# Tuning a minibinder against a cupin domain protein

The target is the cupin type-2 domain-containing protein from a Dehalococcoidia bacterium.

Target sequence: MRIIRQPDVPKEEATNRAIFFGGRVFSQGFVDSNSSKFFNMAVVSFEKGARNKFHVHSSDQILYVTDGTGIVATEDQEHIVSSGTTIHVPAGEKHWHGATGNSEFAHITITSVGSTTEIL

Starting minibinder sequence: MKVMTLEQFKEWAKKNVHNEATAKQAVRELRAMLSQAQLRGLNKDVELTQANLKAAQELLDKYQASRQ

A model of the two together, with the target as the first chain:
């Protein structure tokens, strides 16, 4: 059994990864293929205006909003989401998410350890 | 791991790279191979290994992006 407190995990700058733009992004990894056969789990934090590009995952993705206000979008709809919201993104669904212009945004992300991401 | 063409490497990766940990291992091995080929002046091995390292890094990036 591993017990991990979020404040004990350093935020790592992810801003320069190809998927992100519009502001700074940080990642805190909790579960990955070194500790689980099944799950990746991390917290991703977006400063105001930061978002990812349209992309797809090869597995389902679960997002759970932990802080602030963000946008989750498909090709034809945008949704404003806040703390306590769960988003289920089926495998292969084109989407993006990120902070609004006026708020920071943080969420849990869960995918399978074998998941890959394609930027569109 | 041995020196491969890019096509051979891609086929090898389909069988041997399944997650971030195995992608990281492939990148580490290819970096070590590249250093050895450069030290020995093996120009063809350098060319092939540089191409394979780039492909392995792109694959690692795809696994890492799925944690976001």

All the target–binder structures here are models, and the binding outcomes drawn from them are predicted rather than measured.

## Mutant 1: A65L

The binder's Ala65 sits in helix 3 and has no assignable contacts, because the starting design cannot be placed reliably on the target. With leucine there, predicted affinity is about the same. The mutant's placement is also uncertain, so the starting sequence remains the working design.

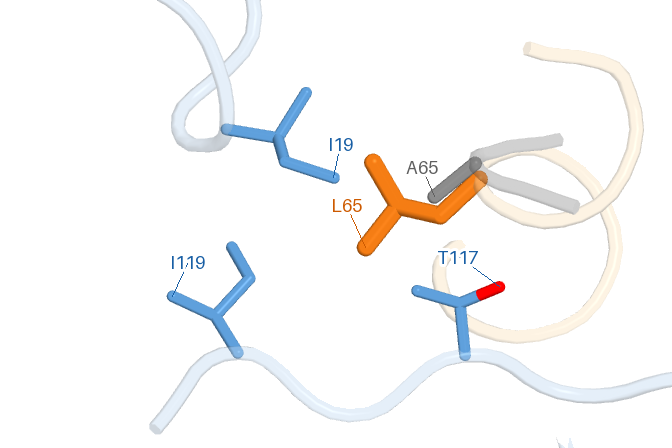
A65L, with the old side chain in gray, the new one in orange, and target residues Ile19, Thr117 and Ile119 in blue. Dashes in these pictures mark polar contacts in a single prediction; the text counts only contacts that most of the models share.

## Mutant 2: S66Q

Next along helix 3, Ser66, also without defined partners, becomes the longer glutamine. This mutant comes out behind in the prediction and is dropped. It still has no dependable binding mode, so contacts cannot explain the decline.

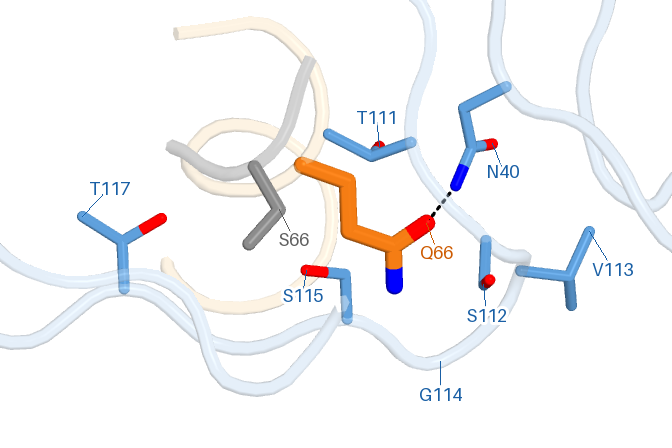
S66Q with nearby target residues, including Thr111, Ser115 and Thr117.

## Mutant 3: H18Y

Tyrosine replaces His18, a binder loop residue with no established target contacts. The substitution is predicted to be harmful, and histidine stays. With neither version convincingly docked, the cause is unclear.

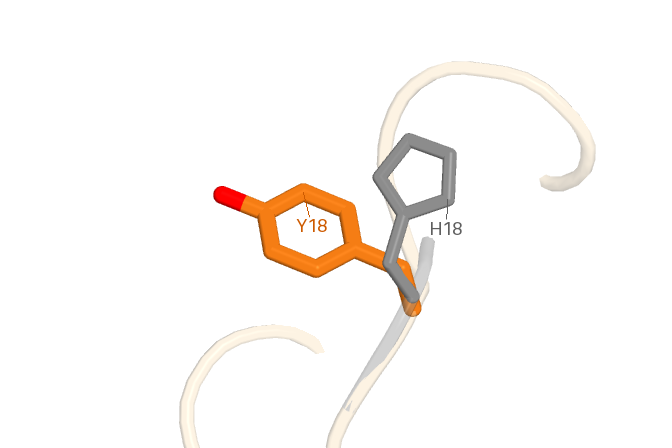
H18Y, with no target residue close enough to be drawn.

## Mutant 4: Q68I

Gln68, the binder's last residue, lies just beyond helix 3 and has no defined contacts either. Changing it to isoleucine gives higher predicted affinity. The binder now takes a well-defined position, with Ile68 against the target's Arg17, Phe20 and Ser27. A hydrophobic side chain probably suits the phenylalanine ring and the arginine's aliphatic stem better than an amide does, giving the tail an anchor. Q68I enters the working design.

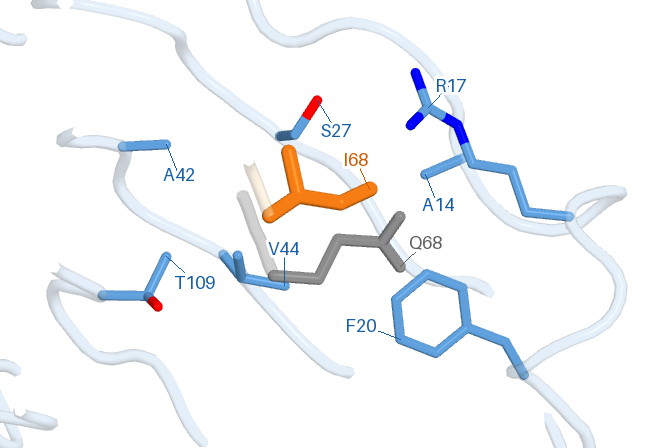
Q68I among target residues including Arg17, Phe20 and Ser27.

## Mutant 5: A65L

Leucine is tried at binder position 65 again, now alongside Ile68, in a design where Ala65 rests against the target's Thr117. The mutant comes out far behind in the prediction. The defined binding mode disappears, perhaps because this arrangement of the tail cannot accommodate the extra bulk. The working design keeps alanine.

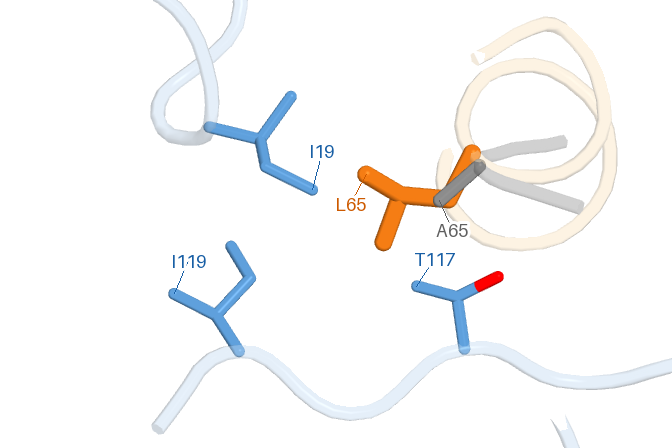
A65L beside the target's Ile19, Thr117 and Ile119.

## Mutant 6: N19R

Asn19, in a binder loop, touches the target's Ser33 and Val113. With arginine in its place, the design is expected to be a weaker binder. It no longer docks reliably, which suggests that a long, charged side chain fits poorly where the compact, neutral one sits. Asn19 is retained.

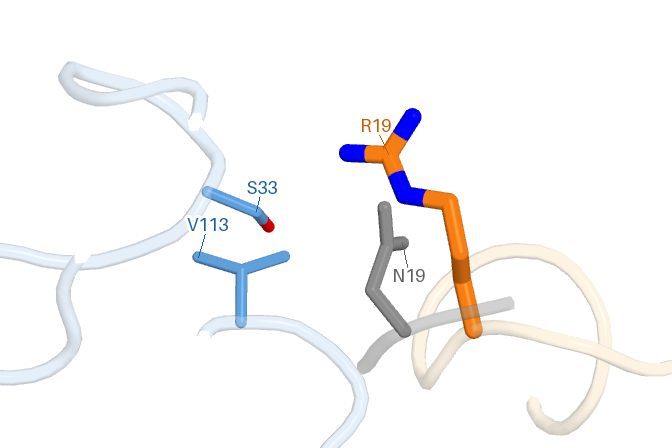
N19R with the target's Ser33 and Val113.

## Mutant 7: E20D

Glu20 in helix 2 only grazes the target's Ser33 and Val113. Shortening it to aspartate is predicted to be harmless, with no real gain. Asp20 hydrogen-bonds to target Ser33 but brings its negative charge near target Asp32, while the binder's Arg67 gains a salt bridge to that same aspartate. Attraction and repulsion may roughly cancel, and the substitution is not carried forward.

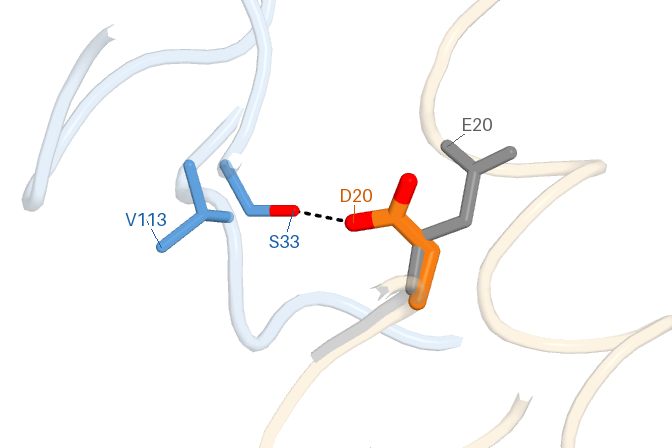
E20D next to target residues Ser33 and Val113.

## Mutant 8: S66E

Glutamate replaces Ser66, which is closely tied to the target in the working design. The serine hydroxyl hydrogen-bonds to the backbone of target Ser115, Thr116 and Thr117 and to the side chains of Ser115 and Thr117, while its own backbone bonds to target Thr111 and Thr117.

Predicted affinity is far lower, and the mutant has no reliable placement. Glutamate is probably too long for this niche and cannot donate hydrogen bonds as a hydroxyl does. A size limit would also fit the earlier glutamine result. Serine stays.

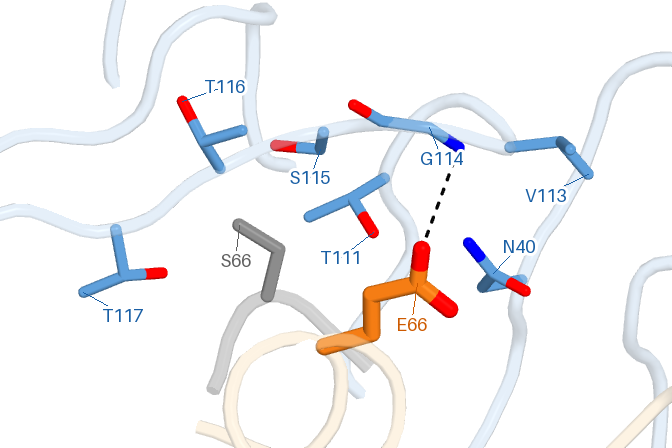
S66E surrounded by target residues including Thr111, Ser115, Thr116 and Thr117.

## Mutant 9: Q64M

Gln64 in helix 3, whose backbone hydrogen-bonds to the target's Arg17, becomes methionine. The substitution is predicted to be very harmful and is discarded. The model no longer settles on a binding mode. Methionine could make the same backbone bond, so that contact alone does not explain the loss, though a polar side chain may be preferred beside the arginine.

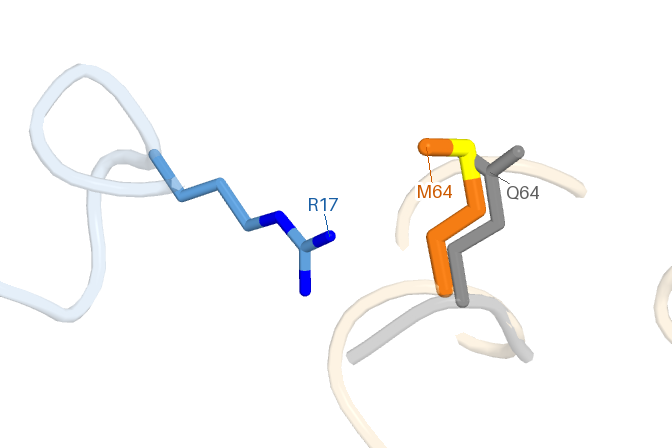
Q64M and the target's Arg17.

## Mutant 10: Y63L

Tyr63, also in helix 3, lies against the target loop formed by Gly114, Ser115 and Thr116. The leucine mutant is expected to be a much weaker binder. Its position on the target becomes uncertain, possibly because a branched side chain cannot cover this loop as a flat ring does. Tyrosine is kept.

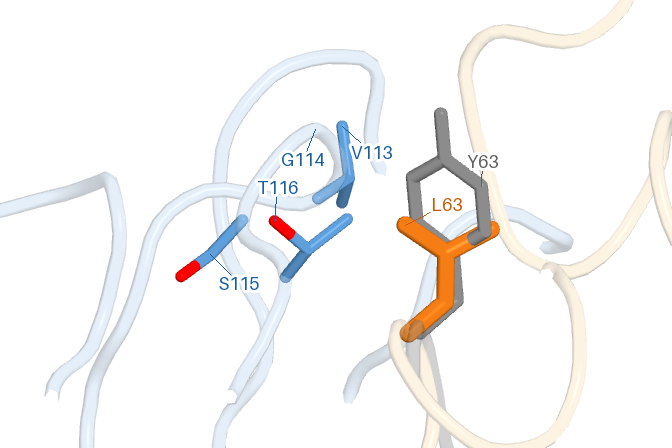
Y63L laid onto the earlier design's pose, with target residues Val113 through Thr116.

## Mutant 11: R67K

Arg67, at the end of helix 3, contacts the target's Asn40 but sits near another positive charge, target Arg17. With lysine here, the mutant comes out ahead in the prediction.

Lys67 keeps the Asn40 contact and forms a salt bridge with target Asp32, so the likely benefit is a better-placed charge. That apparently outweighs two costs: binder Glu20 now lies near the like-charged Asp32, and binder Gln64 loses its backbone bond to Arg17. R67K joins Q68I in the working design.

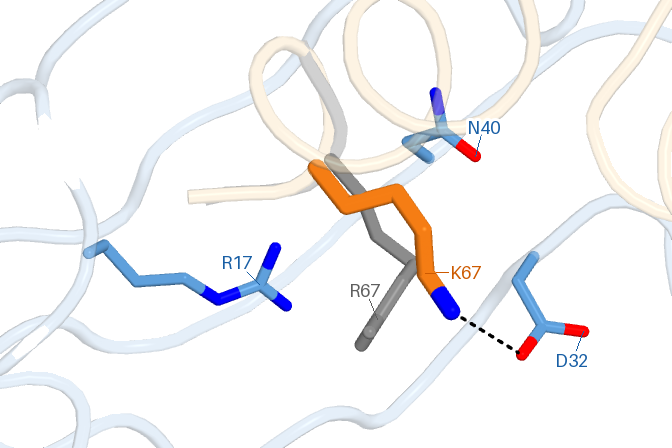
R67K with target residues Arg17, Asp32 and Asn40.

## Mutant 12: I68M

The binder's terminal Ile68, now leaning on target Arg17 and Phe20, is exchanged for methionine. This is predicted to be helpful. Met68 keeps both partners, reaches target Ala14 and makes a backbone hydrogen bond to target Gln61. Its longer, more flexible side chain plausibly follows the surface better while remaining hydrophobic. The working design now carries Lys67 and Met68.

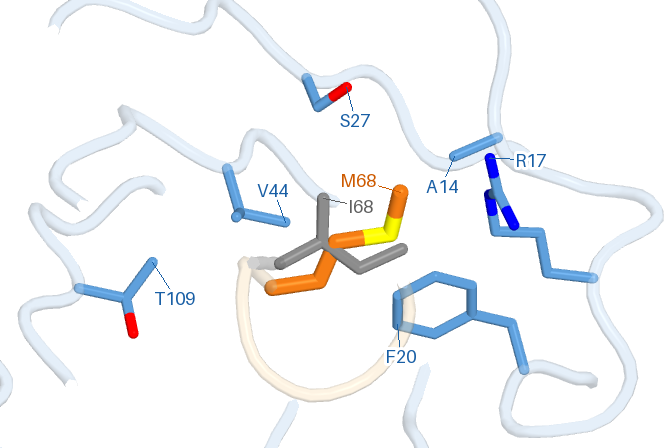
I68M amid target residues including Ala14, Arg17 and Phe20.

## Mutant 13: Y63P

Proline takes the place of binder Tyr63, which still covers target Gly114, Ser115 and Thr116. Predicted affinity is much lower, and no trustworthy docking remains. As with leucine, the aromatic ring is gone, and proline probably also distorts helix 3 because it lacks a backbone amide hydrogen. The working design is unchanged.

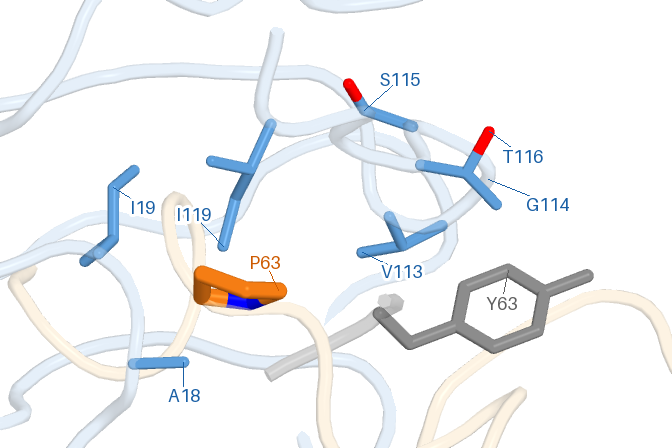
Y63P overlaid on the earlier design's pose, with target residues including Gly114, Ser115 and Thr116.

## Mutant 14: A65L

Ala65 still touches the target's Thr117, and it is changed to leucine with Lys67 and Met68 in place on the binder. The mutant is expected to be a stronger binder. Leu65 retains Thr117 and adds target Arg17, Ile19 and Ile119, although Met68 gives up its backbone bond to target Gln61.

Hydrophobic contact with the isoleucines is the likely gain. The same substitution is neutral in the starting sequence and strongly unfavorable alongside Arg67 and Ile68, so the revised tail may be what lets leucine fit. Whether that depends on Lys67, Met68 or both is unresolved. A65L is carried forward.

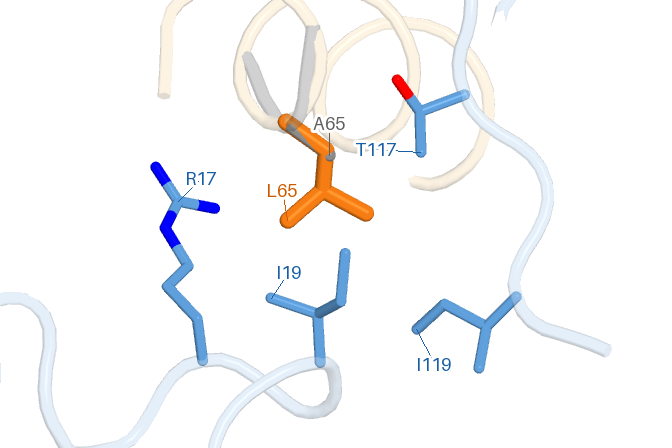
A65L with the target's Arg17, Ile19, Thr117 and Ile119.

## Mutant 15: Q64L

In the working design, Gln64 now lies along target Arg17 and hydrogen-bonds to it through its side chain. Swapping in leucine puts the mutant far behind in the prediction. Leu64 cannot make that bond and only brushes the arginine. Together with the methionine result, this suggests that the position needs polarity more than similar bulk, and glutamine stays.

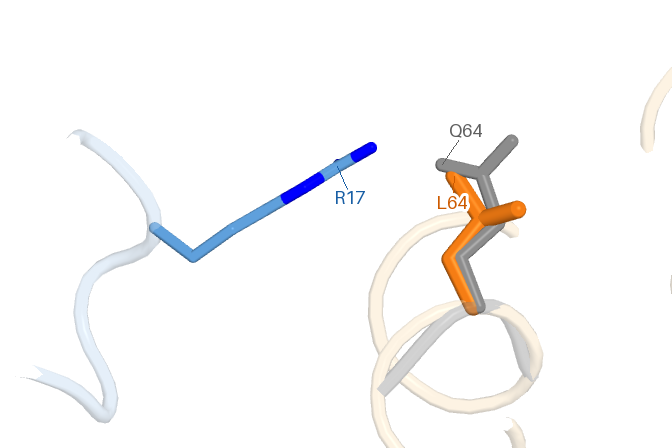
Q64L beside target residue Arg17.

## Mutant 16: Q25E

Gln25 in helix 2 has no persistent contact with the target. Converting it to glutamate leaves predicted affinity essentially level. Glu25 finds no lasting partner either, which is presumably why the added charge matters little. The substitution is not adopted.

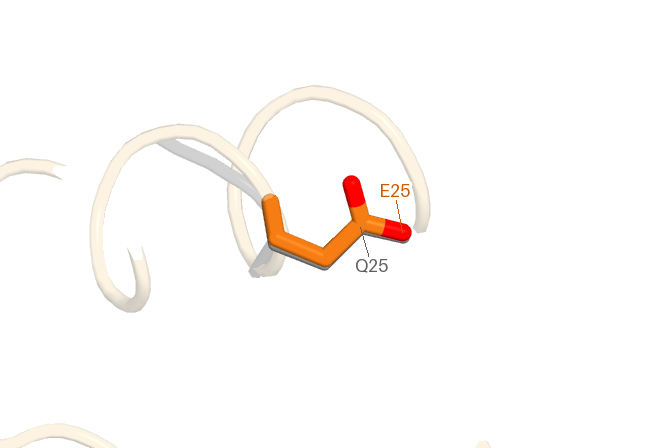
Q25E, with no target residue near enough to show.

## Mutant 17: A21Q

Ala21 in helix 2 uses its backbone to hydrogen-bond to the target's Ser33. Glutamine here is predicted to be harmless, but no improvement. Gln21 preserves the bond and adds contact with target Ser33 and Asn34. Touching this polar loop may bring too little to pay for ordering a flexible side chain. The working design keeps Ala21.

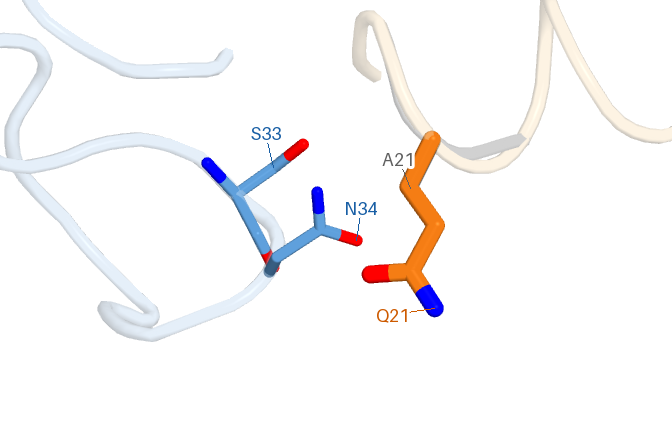
A21Q next to the target's Ser33 and Asn34.

## Mutant 18: D45N

Asp45, early in helix 3 and without a consistent target partner, becomes its neutral counterpart, asparagine. The mutant comes out about even in the prediction. Asn45 also makes no regular contact, so the charge here seems unimportant to the interface. Aspartate remains.

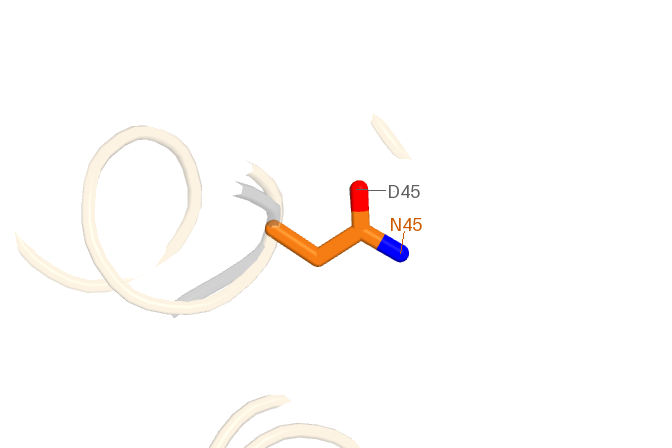
D45N, with no target residue within drawing range.

## Mutant 19: Y63M

Methionine replaces binder Tyr63, whose partners remain target Gly114, Ser115 and Thr116. The substitution is predicted to be strongly harmful. Met63 merely skims those residues, and binder Ala21 loses its backbone bond to target Ser33, hinting at a shift of the whole binder. As with leucine and proline, the likely problem is the missing broad ring. Tyr63 is retained.

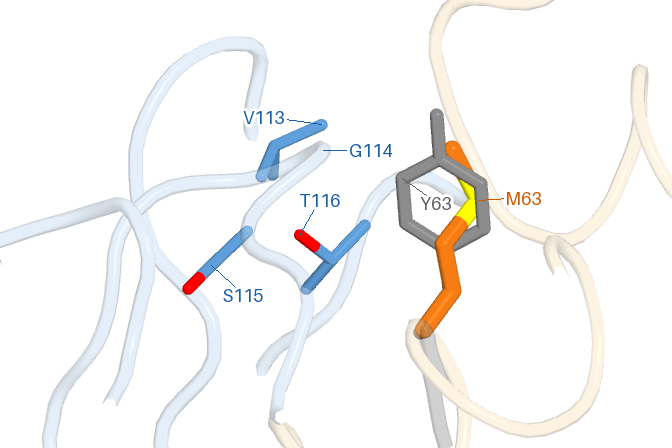
Y63M with target residues Val113, Gly114, Ser115 and Thr116.

## The final design

The best design overall is A65L+R67K+Q68M relative to the start. Its predicted affinity is far higher than that of the starting sequence, and its interface is modeled with confidence.

Final sequence: MKVMTLEQFKEWAKKNVHNEATAKQAVRELRAMLSQAQLRGLNKDVELTQANLKAAQELLDKYQLSKM

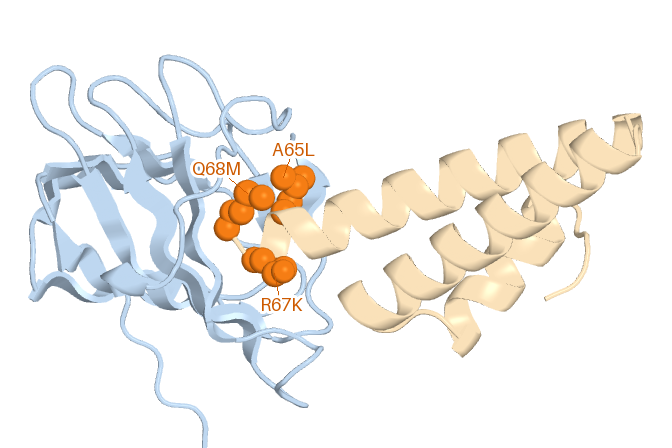
The whole final complex, with the target in pale blue, the binder in pale orange, and side chains that differ from the start as orange spheres.

## What this target wants from a binder

The predictions favor an interface carried by binder residues 61 to 68. Leucine at 65 meets the target's Ile19 and Ile119, provided the neighboring tail residues suit it. Position 68 favors a hydrophobic side chain against target Arg17 and Phe20, with methionine ahead of isoleucine. At 67, lysine is preferred to arginine and pairs with target Asp32.

The models also favor keeping tyrosine at 63 over the target's Gly114 to Thr116 loop, a hydrogen-bonding glutamine at 64 beside target Arg17, and a small serine at 66 bonded to target Ser115 through Thr117. Binder Asp61 and Lys62 form salt bridges with target Arg17 and Glu118, respectively, though no mutant tests them.

Binder residues 19 to 21 form a secondary contact around target Ser33, where asparagine is preferred to arginine at 19. The substitutions tried at binder positions 20, 21, 25 and 45 make little predicted difference, while tyrosine at 18 is disfavored in the starting sequence for unclear reasons. The predictions argue most strongly against losing the aromatic ring at 63, making 64 hydrophobic, or putting a long, charged side chain at 66.